# Swapping side chains in a minibinder against UPF0102 protein AR543_11130

The target was UPF0102 protein AR543_11130 from Paenibacillus.

Target sequence: MAAACTARDEQQEERQDNRKLKGRIAEDTAAYYLDQQGYEILTRNWRCRSGELDIIAAVNGVIVIVEVRSRSGITHGTAAESVDWRKQRQVRETAEVYAHCMNQHHQRFRYDVISIQMNSAYQVTELEHIIEAF

Starting binder sequence: SSSSSSRRRRIRFKSFADLLRHFREGGASSESLSNFAFFGFRVFFFFILEKGGGSEAEEELEEFFAEVREVFDEEDLEDFLSKAEEFLRKLQ

Backbone model:
């Protein structure tokens, strides 16, 4: 019984790990892109009670909060890449906490979205960077 | 101005090798590239399992490894393969 329960738990963890790996691939892809574009990555996955910020970067004296999104298949339209208003509010509130914690409250903040498209095999096929998405 | 409101930058990757080369040109270390390739392999492998396998799955796996080999030197390739083999061994 214990061995069977352990085996089932390991299978569920593998499925959870796969979803986490997909998200990690998307975030890593976005971070490498930002670095290549001259952004300084300040931190990633910054958390507080208000929420989590995927990537916090800096460029030209501006603090850029980057929300990373991923999708599969060939889709038309940027609607799948948009961040709903509740998520936008959560991100802004979390960024305010970050700004106070890091003594950055006097800095300009910008909110970008990076959309990572993957094929049905979860291989990255496209990256779109939307500057000042919200 | 209006151009700032439509600031969108798009990059398409022709293949997994193209993506790996892009990261290397952007300064990713060998270890970072190997880890990224291994995570990509892991996700791809579970996709193959969901499809069931067979000769098509074997061909797709061979193409994946060929793309990694195209970018990685011998040492990085050996590191990647070691990680992939250990992962497969644990799944039995």
């Amino acid at each position: 019984m214990a061995a069977a329960c352990t085996a089932r738990d390991e299978q569920q963890e593998e499925r959870q790990d796969n979803r986490k790996l997909k998200g990690r691939i998307a975030e890593d892809t976005a971070a490498y892109y930002l670095d290549q574009q001259g952004y300084e990555i300040l931190t990633r996955n910054w958390r507080c009670r208000s929420g989590e910020l995927d990537i916090i970067a800096a460029v030209n004296g501006v603090i850029v909060i980057v929300e990373v999104r991923s999708r599969s298949g060939i889709t038309h339209g940027t609607a799948a890449e948009s961040v709903d208003w509740r998520k936008q509010r959560q991100v802004r509130e979390t960024a305010e906490v970050y700004a106070h914690c890091m003594n950055q409250h006097h800095q300009r903040f910008r909110y970008d979205v990076i959309s990572i498209q993957m094929n049905s095999a979860y291989q990255v096929t496209e990256l779109e960077h939307i500057i000042e998405a919200f | 101005s209006s151009s700032s409101s439509s600031r969108r930058r798009r990059i398409r990757f022709k293949s997994f090798a193209d993506l790996l080369r892009h990261f290397r040109e952007g300064g990713a270390s060998s270890e970072s590239l190997s880890n990224f390739a291994f995570f990509g392999f892991r996700v791809f492998f579970f996709f193959i399992l969901e499809k069931g396998g067979g000769s098509e799955a074997e061909e797709e796996l061979e193409e994946f490894f060929a793309e990694v080999r195209e970018v990685f030197d011998e040492e990085d390739l050996e590191d990647f393969l070691s990680k992939a083999e250990e992962f497969l061994r644990k799944l039995q």

All structures and effects on binding described here were computed, not measured.

Design 1. When Arg10Ala and Phe23Tyr were introduced into the starting binder, predicted binding weakened. Arg10, on the binder's strand, had formed salt bridges with the target's Glu126 and Glu128, which alanine cannot make. Phe23, in its first helix, had rested against target Thr29 and Tyr32, where an added hydroxyl might fit poorly. No reliable bound structure emerged, so either swap could have been responsible.

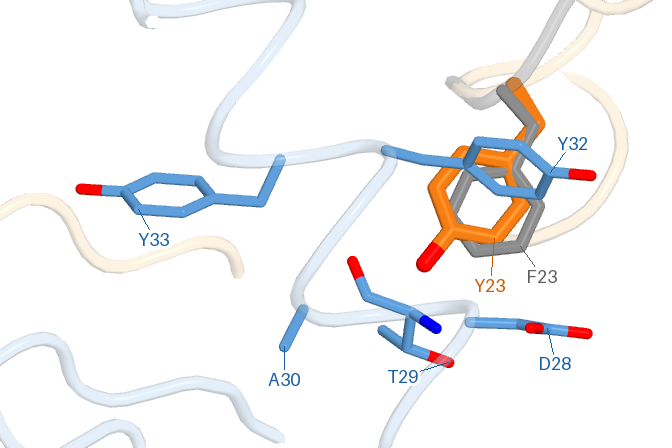
Phe23Tyr overlaid on the earlier pose near target Thr29 and Tyr32, with the old side chain gray, the new one orange and target residues blue. In every panel, a dashed line is a polar contact in that particular model; the text counts only contacts that most of the models share.

Design 2. For Ile11Lys with Phe44Tyr, the model returned severely impaired binding. Ile11 had packed against the target's Tyr33 while pairing its backbone with Leu127; Phe44, in the second helix, had touched target Ala121. The variant could not be placed with confidence, but a charge at the greasy Ile11 contact was a plausible cost.

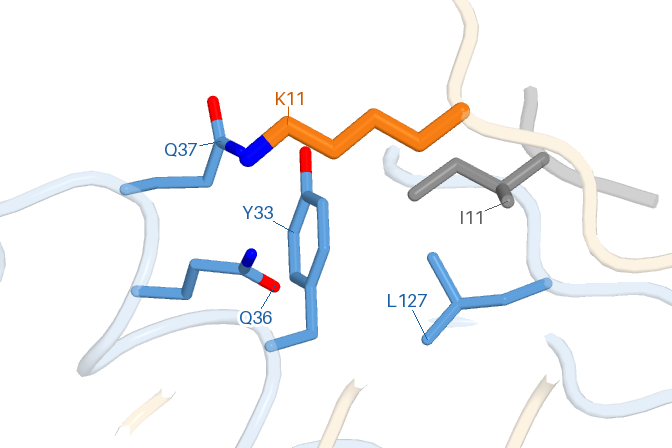
Ile11Lys overlaid on the earlier pose, with target Tyr33 and Leu127.

Design 3. In the Arg7Gly, Phe39Leu and Phe46Leu variant, predicted recognition of the target was poorer. Arg7 had lain against target Ile131, Phe39 against Leu21, Arg24 and Ile25, and Phe46 against Glu14 and Asn18. All three side chains shrank, possibly leaving too little contact surface, although the model settled on no dependable arrangement.

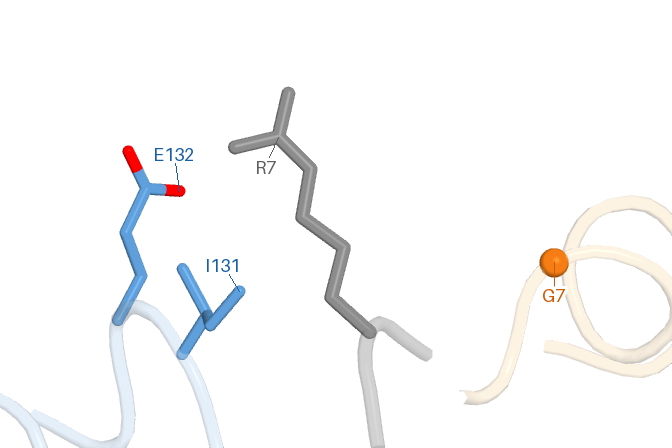
Arg7Gly overlaid on the earlier pose, beside target Ile131 and Glu132.

Design 4. Arg8Met and Arg10Ala in the binder's strand disfavored modelled binding. These arginines had together formed salt bridges with the target's Glu81, Glu126 and Glu128. The new pose was uncertain, but removing two positive charges opposite an acidic patch offered a likely explanation.

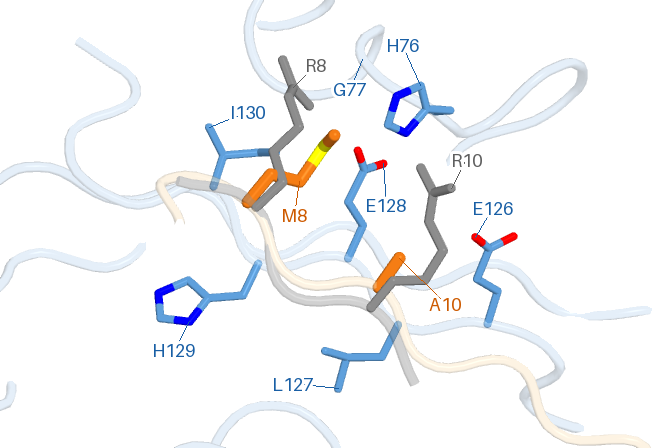
Arg8Met and Arg10Ala, with target Glu126, Glu128 and Ile130.

Design 5. With Ile11Asn and Phe36Asn introduced, predicted binding fell sharply. Small polar amides replaced the hydrophobic groups that had met target Tyr33 and, for Phe36, Ile25 and Asp28. No trustworthy complex resulted. As in design 2, a polar residue at position 11 accompanied a large loss, though again with a second swap present.

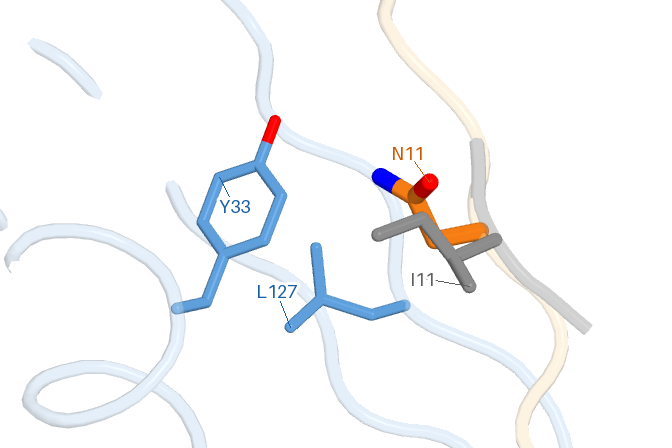
Ile11Asn beside target Tyr33 and Leu127.

Design 6. The model indicated impaired binding for Arg7Lys with Phe46Met. The binder shifted, and neither new side chain held a steady contact. Its Arg9 moved its backbone pairing from the target's His129 to Ile131 and lost a hydrogen bond to Gln37, while its Arg8 gave up target Glu128 and gained Ala133. Even conservative swaps could apparently let the strand slip.

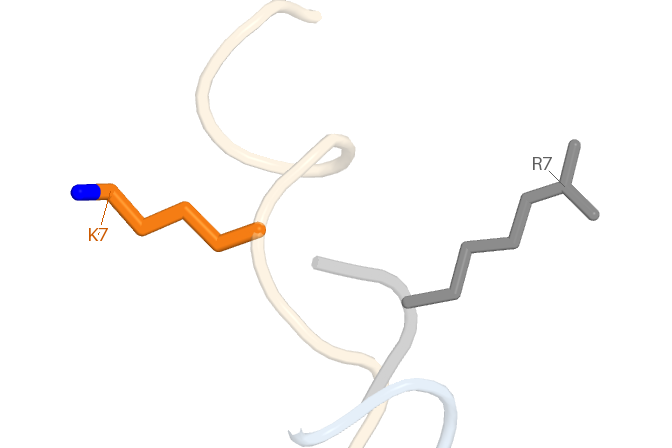
Arg7Lys, with the old binder overlaid on the new pose and no target residue near enough to draw.

Design 7. In the Arg7Val and Phe23Glu variant, computed recognition was much poorer. Valine shortened the side chain beside target Ile131, and glutamate brought a charge to the former ring contact with Thr29 and Tyr32. Repulsion from the nearby target Asp28 was conceivable, but there was no credible pose in which to check it.

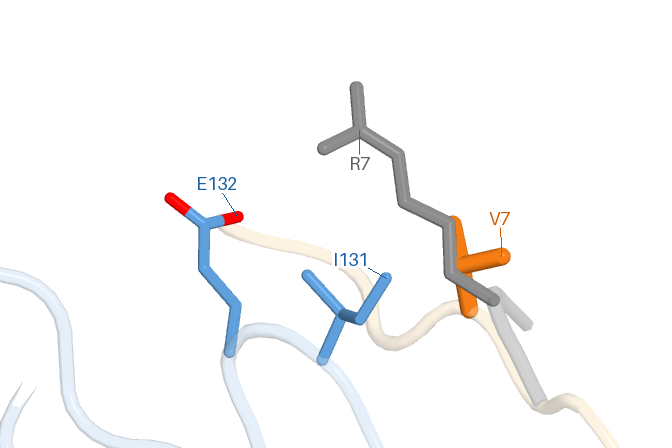
Arg7Val beside target Ile131 and Glu132.

Design 8. Phe13Lys and Arg42Phe strongly disfavored predicted binding. Phe13 had packed on the target's Val124 and Thr125, and Arg42 had formed salt bridges with Glu14 and Asp17. The binding geometry was unresolved, but both swaps looked mismatched: a charge where a ring had packed, and a ring facing two acids.

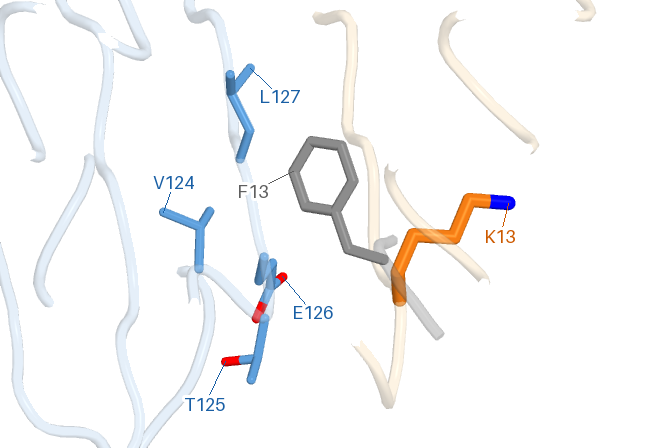
Phe13Lys with target Val124 and Thr125.

Design 9. When Arg7Trp, Phe39Met and Phe47Met were introduced, predicted binding was essentially unchanged. The binder nevertheless slid, pairing its Arg9 and Ile11 with target Ile131 and His129. Trp7 found no steady partner, Met39 only grazed target Asp28 and Thr29, and Met47 met Ala121 and Tyr122 instead of Ser120 and Ala121. New contacts perhaps offset lost ones, and the starting binder remained the current lead.

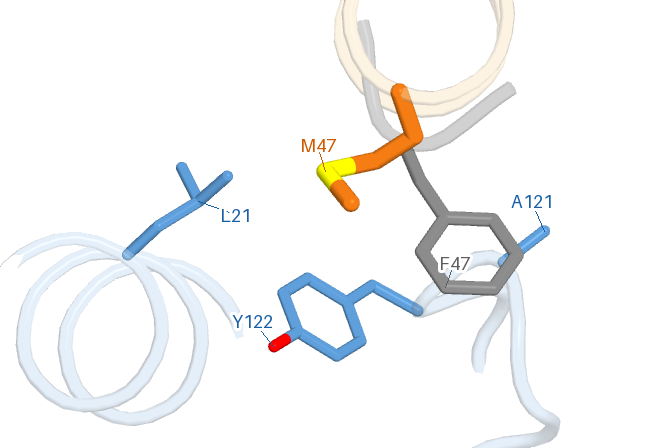
Phe47Met near target Ala121 and Tyr122, with the old binder overlaid on the new pose.

Design 10. For Ser2Arg with His22Phe, the model returned improved binding. Position 2 made no lasting contact before or after. In the first helix, His22 had hydrogen-bonded to target Gln36, whereas Phe22 packed against Tyr33. This aromatic contact was the likelier source of the gain, though it was not tested alone. Both swaps entered the current lead.

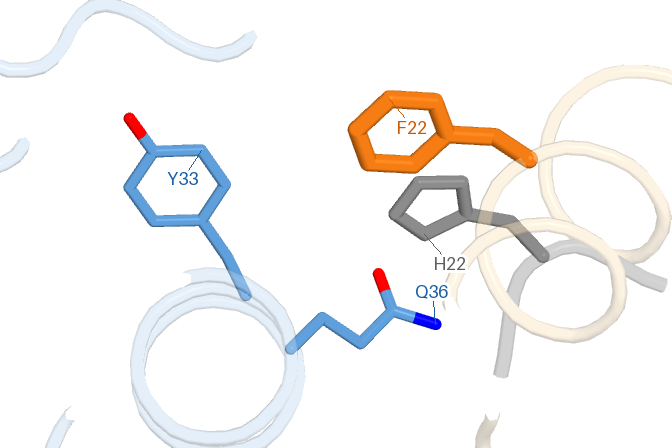
His22Phe with target Tyr33 and Gln36.

Design 11. In the Arg7Ser and Arg10Asn variant, predicted recognition was intact. Ser7 kept the backbone hydrogen bond to target Ile131 without the side-chain packing. Asn10 replaced two salt bridges with a hydrogen bond to Glu126, and the binder's Phe44 picked up target Gln123. Unlike alanine, a neutral polar group could perhaps still satisfy Glu126. Neither swap was kept.

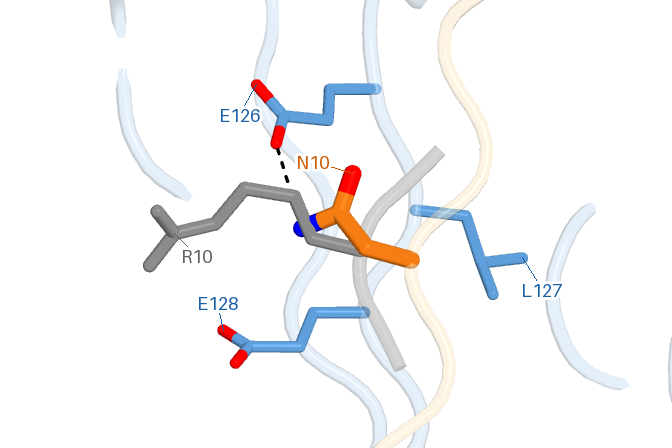
Arg10Asn with target Glu126 and Glu128.

Design 12. Phe23Val and Gly40Thr strongly favored modelled binding. Val23 kept the contact with target Tyr32 but gave up Thr29, while Thr40, in the second helix, lightly brushed Ile25 and Gln123. The binder's Phe13 also gained target Glu126, and its Val43 gained Lys22. Less bulk at 23 and more at 40 may have seated the helices better, but their contributions could not be separated. This became the current lead.

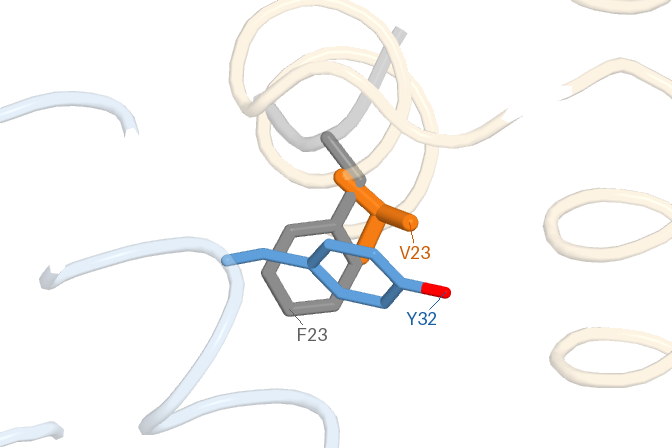
Phe23Val beside target Tyr32, with the old binder overlaid on the new pose.

Design 13. Introducing Arg7Tyr and Ile11Met left predicted binding about the same, and neither was retained. Both preserved their backbone bonds and their packing, on target Ile131 and Tyr33 respectively. The binder's Arg8 gained a salt bridge to target Glu81 as its Phe13 lost Glu126. Methionine's acceptance suggested that position 11 needed hydrophobic character more than a particular shape.

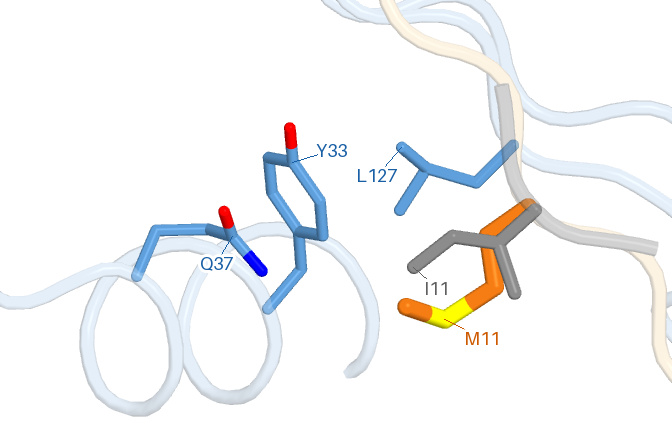
Ile11Met with target Tyr33 and Leu127.

Design 14. The model indicated greatly impaired binding for Arg7Gly, Lys14Gly and Val43Asp. Gly7 kept only its backbone bond to target Ile131, and position 14 had no steady contact in either form. Val43 had nestled among target Asn18, Leu21, Lys22 and Tyr122; aspartate retained just Leu21 and Tyr122. Shedding water from a carboxylate there was probably costly, and two glycines may also have loosened the chain.

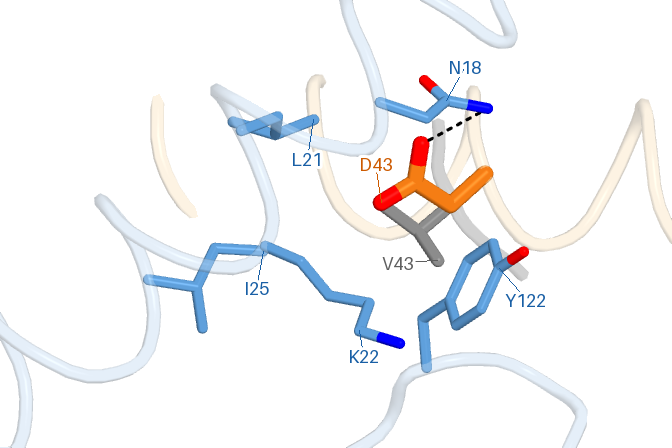
Val43Asp among target Asn18, Leu21, Lys22 and Tyr122.

Design 15. In the Arg2Thr and Arg7Met variant, computed recognition was preserved. Position 2 still had no stable partner, and Met7 reproduced arginine's packing and backbone bond with target Ile131. Neither positive charge seemed necessary, which supported Phe22 as the useful swap in design 10. The current lead stayed as it was.

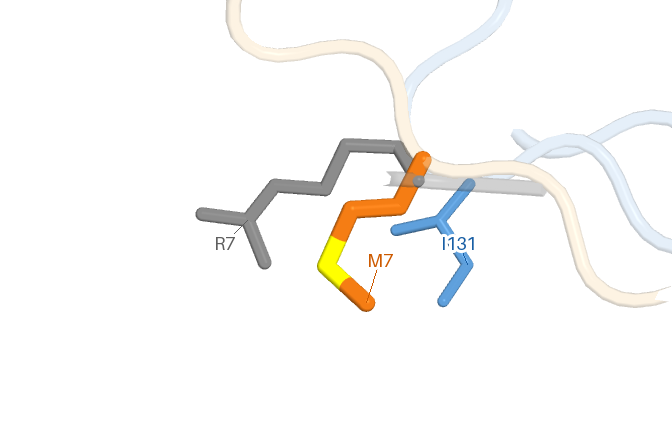
Arg7Met beside target Ile131.

Design 16. Gly26Ala, Ser32Gln and Phe64Met together favored predicted binding. At the end of the first helix, Gly26 had only skimmed target Tyr32, Asp35 and Gln36, whereas Ala26 packed on Tyr32. Position 32 of the binder stayed in slight contact with that ring, and position 64 lost a faint touch on target Gln123. Alanine's methyl group and helical preference were plausible, unproven causes. All three swaps joined the current lead.

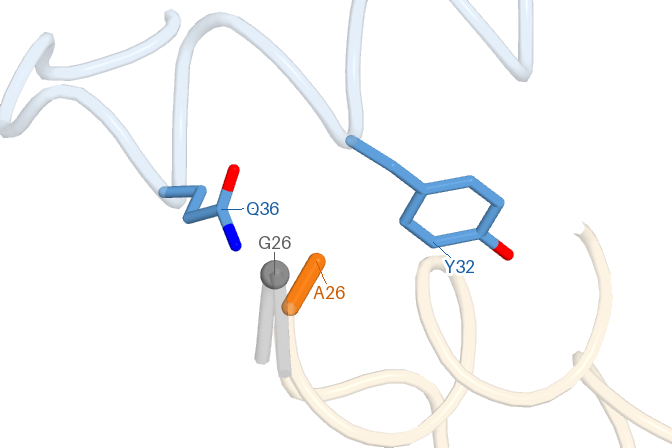
Gly26Ala with target Tyr32 and Gln36.

Design 17. When Phe39Leu and Val43Asp were introduced, modelled binding weakened. Leu39 kept target Arg24 but lost Leu21 and Ile25, and Asp43 held only Tyr122. The binder's Arg42 also lost target Glu14 and Leu21. A new contact from its Phe16 to target Gln123 evidently did not make up for the second helix's looser grip.

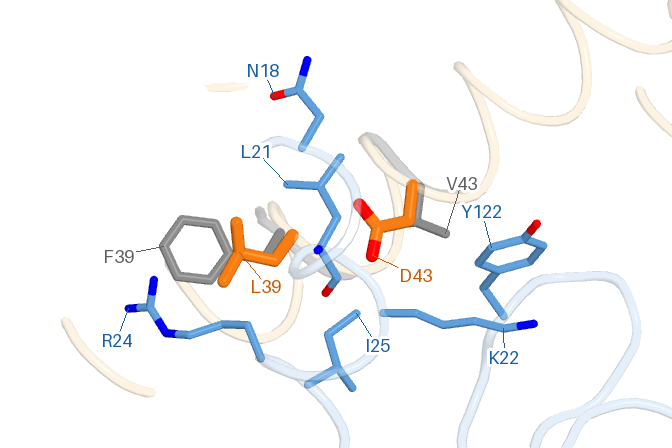
Val43Asp and Phe39Leu with target Leu21, Arg24, Ile25 and Tyr122.

Design 18. For Arg7Gly, Val43Asp and Gly52Asn, the model returned impaired binding. Gly7 again lost its packing on target Ile131, Asp43 lost Asn18 and Lys22, and loop position 52 stayed out of contact. The binder's Phe47 also left target Ser120 and Ala121. Every design carrying Asp43 had fared worse, implicating that charge without isolating it.

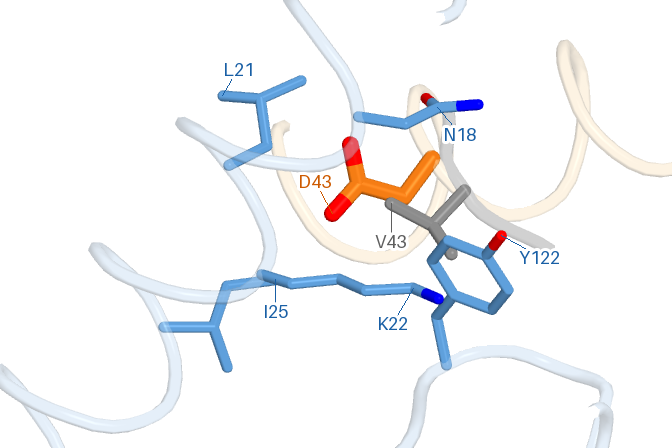
Val43Asp with target Leu21, Lys22 and Tyr122.

Design 19. In the Ser6His and Ala28Leu variant, predicted recognition was poorer. His6 lost serine's marginal contact with target Ile131. Leu28, in a loop, packed on target Tyr32 as alanine had, and the binder's Phe36 now reached that ring too. The contacts did not explain the decline.

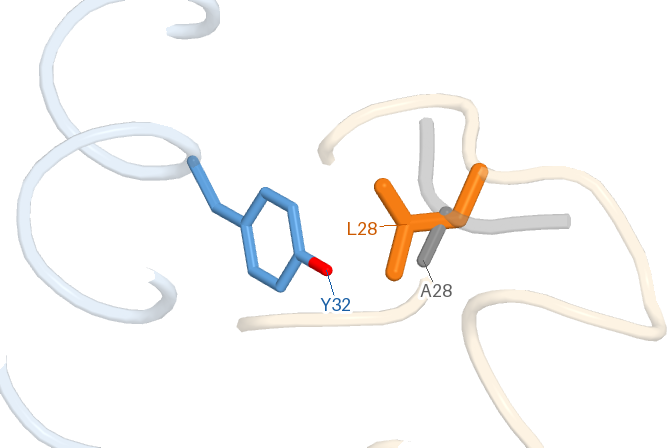
Ala28Leu beside target Tyr32.

Design 16 was the best overall, with a confidently modelled interface and far better predicted binding than the start. It carried Ser2Arg, His22Phe, Phe23Val, Gly26Ala, Ser32Gln, Gly40Thr and Phe64Met.

Final binder sequence: SRSSSSRRRRIRFKSFADLLRFVREAGASSEQLSNFAFFTFRVFFFFILEKGGGSEAEEELEEMFAEVREVFDEEDLEDFLSKAEEFLRKLQ

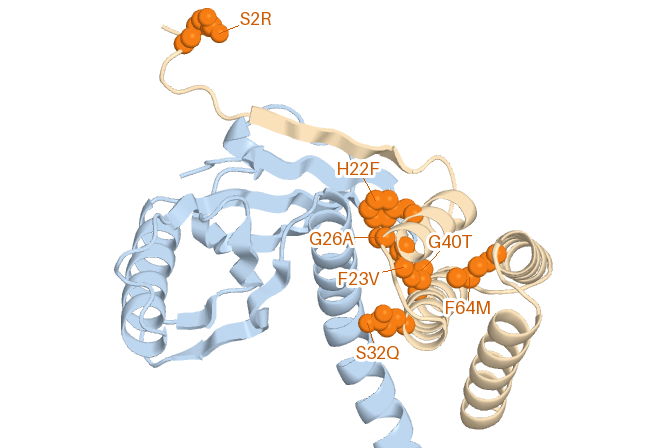
The final complex, with the target pale blue, the binder pale orange and side chains that differ from the start as orange spheres.

The predictions favored a binder strand, positions 7 to 13, paired through its backbone with target Thr125 to Ile131. Arginines at 8, 10 and 12 faced the target's glutamates, although asparagine was tolerated at 10 and several side chains at 7. Hydrophobic residues suited 11 and 13. Around target Tyr32 and Tyr33, the favored combination was phenylalanine at binder position 22 with compact valine or alanine at 23, 26 and 28.

In the binder's second helix, the predictions favored Phe36, Phe39 and Val43 over target Leu21 and Ile25, with Thr40 alongside, Arg42 facing target Glu14 and Asp17, and Phe44 and Phe47 against the loop around target Ala121. Since swaps always came in groups, the warnings are inferences: avoid charged or strongly polar side chains at binder positions 11, 13, 23, 36 and 43, alanine at 10, and loss of the charge at 42.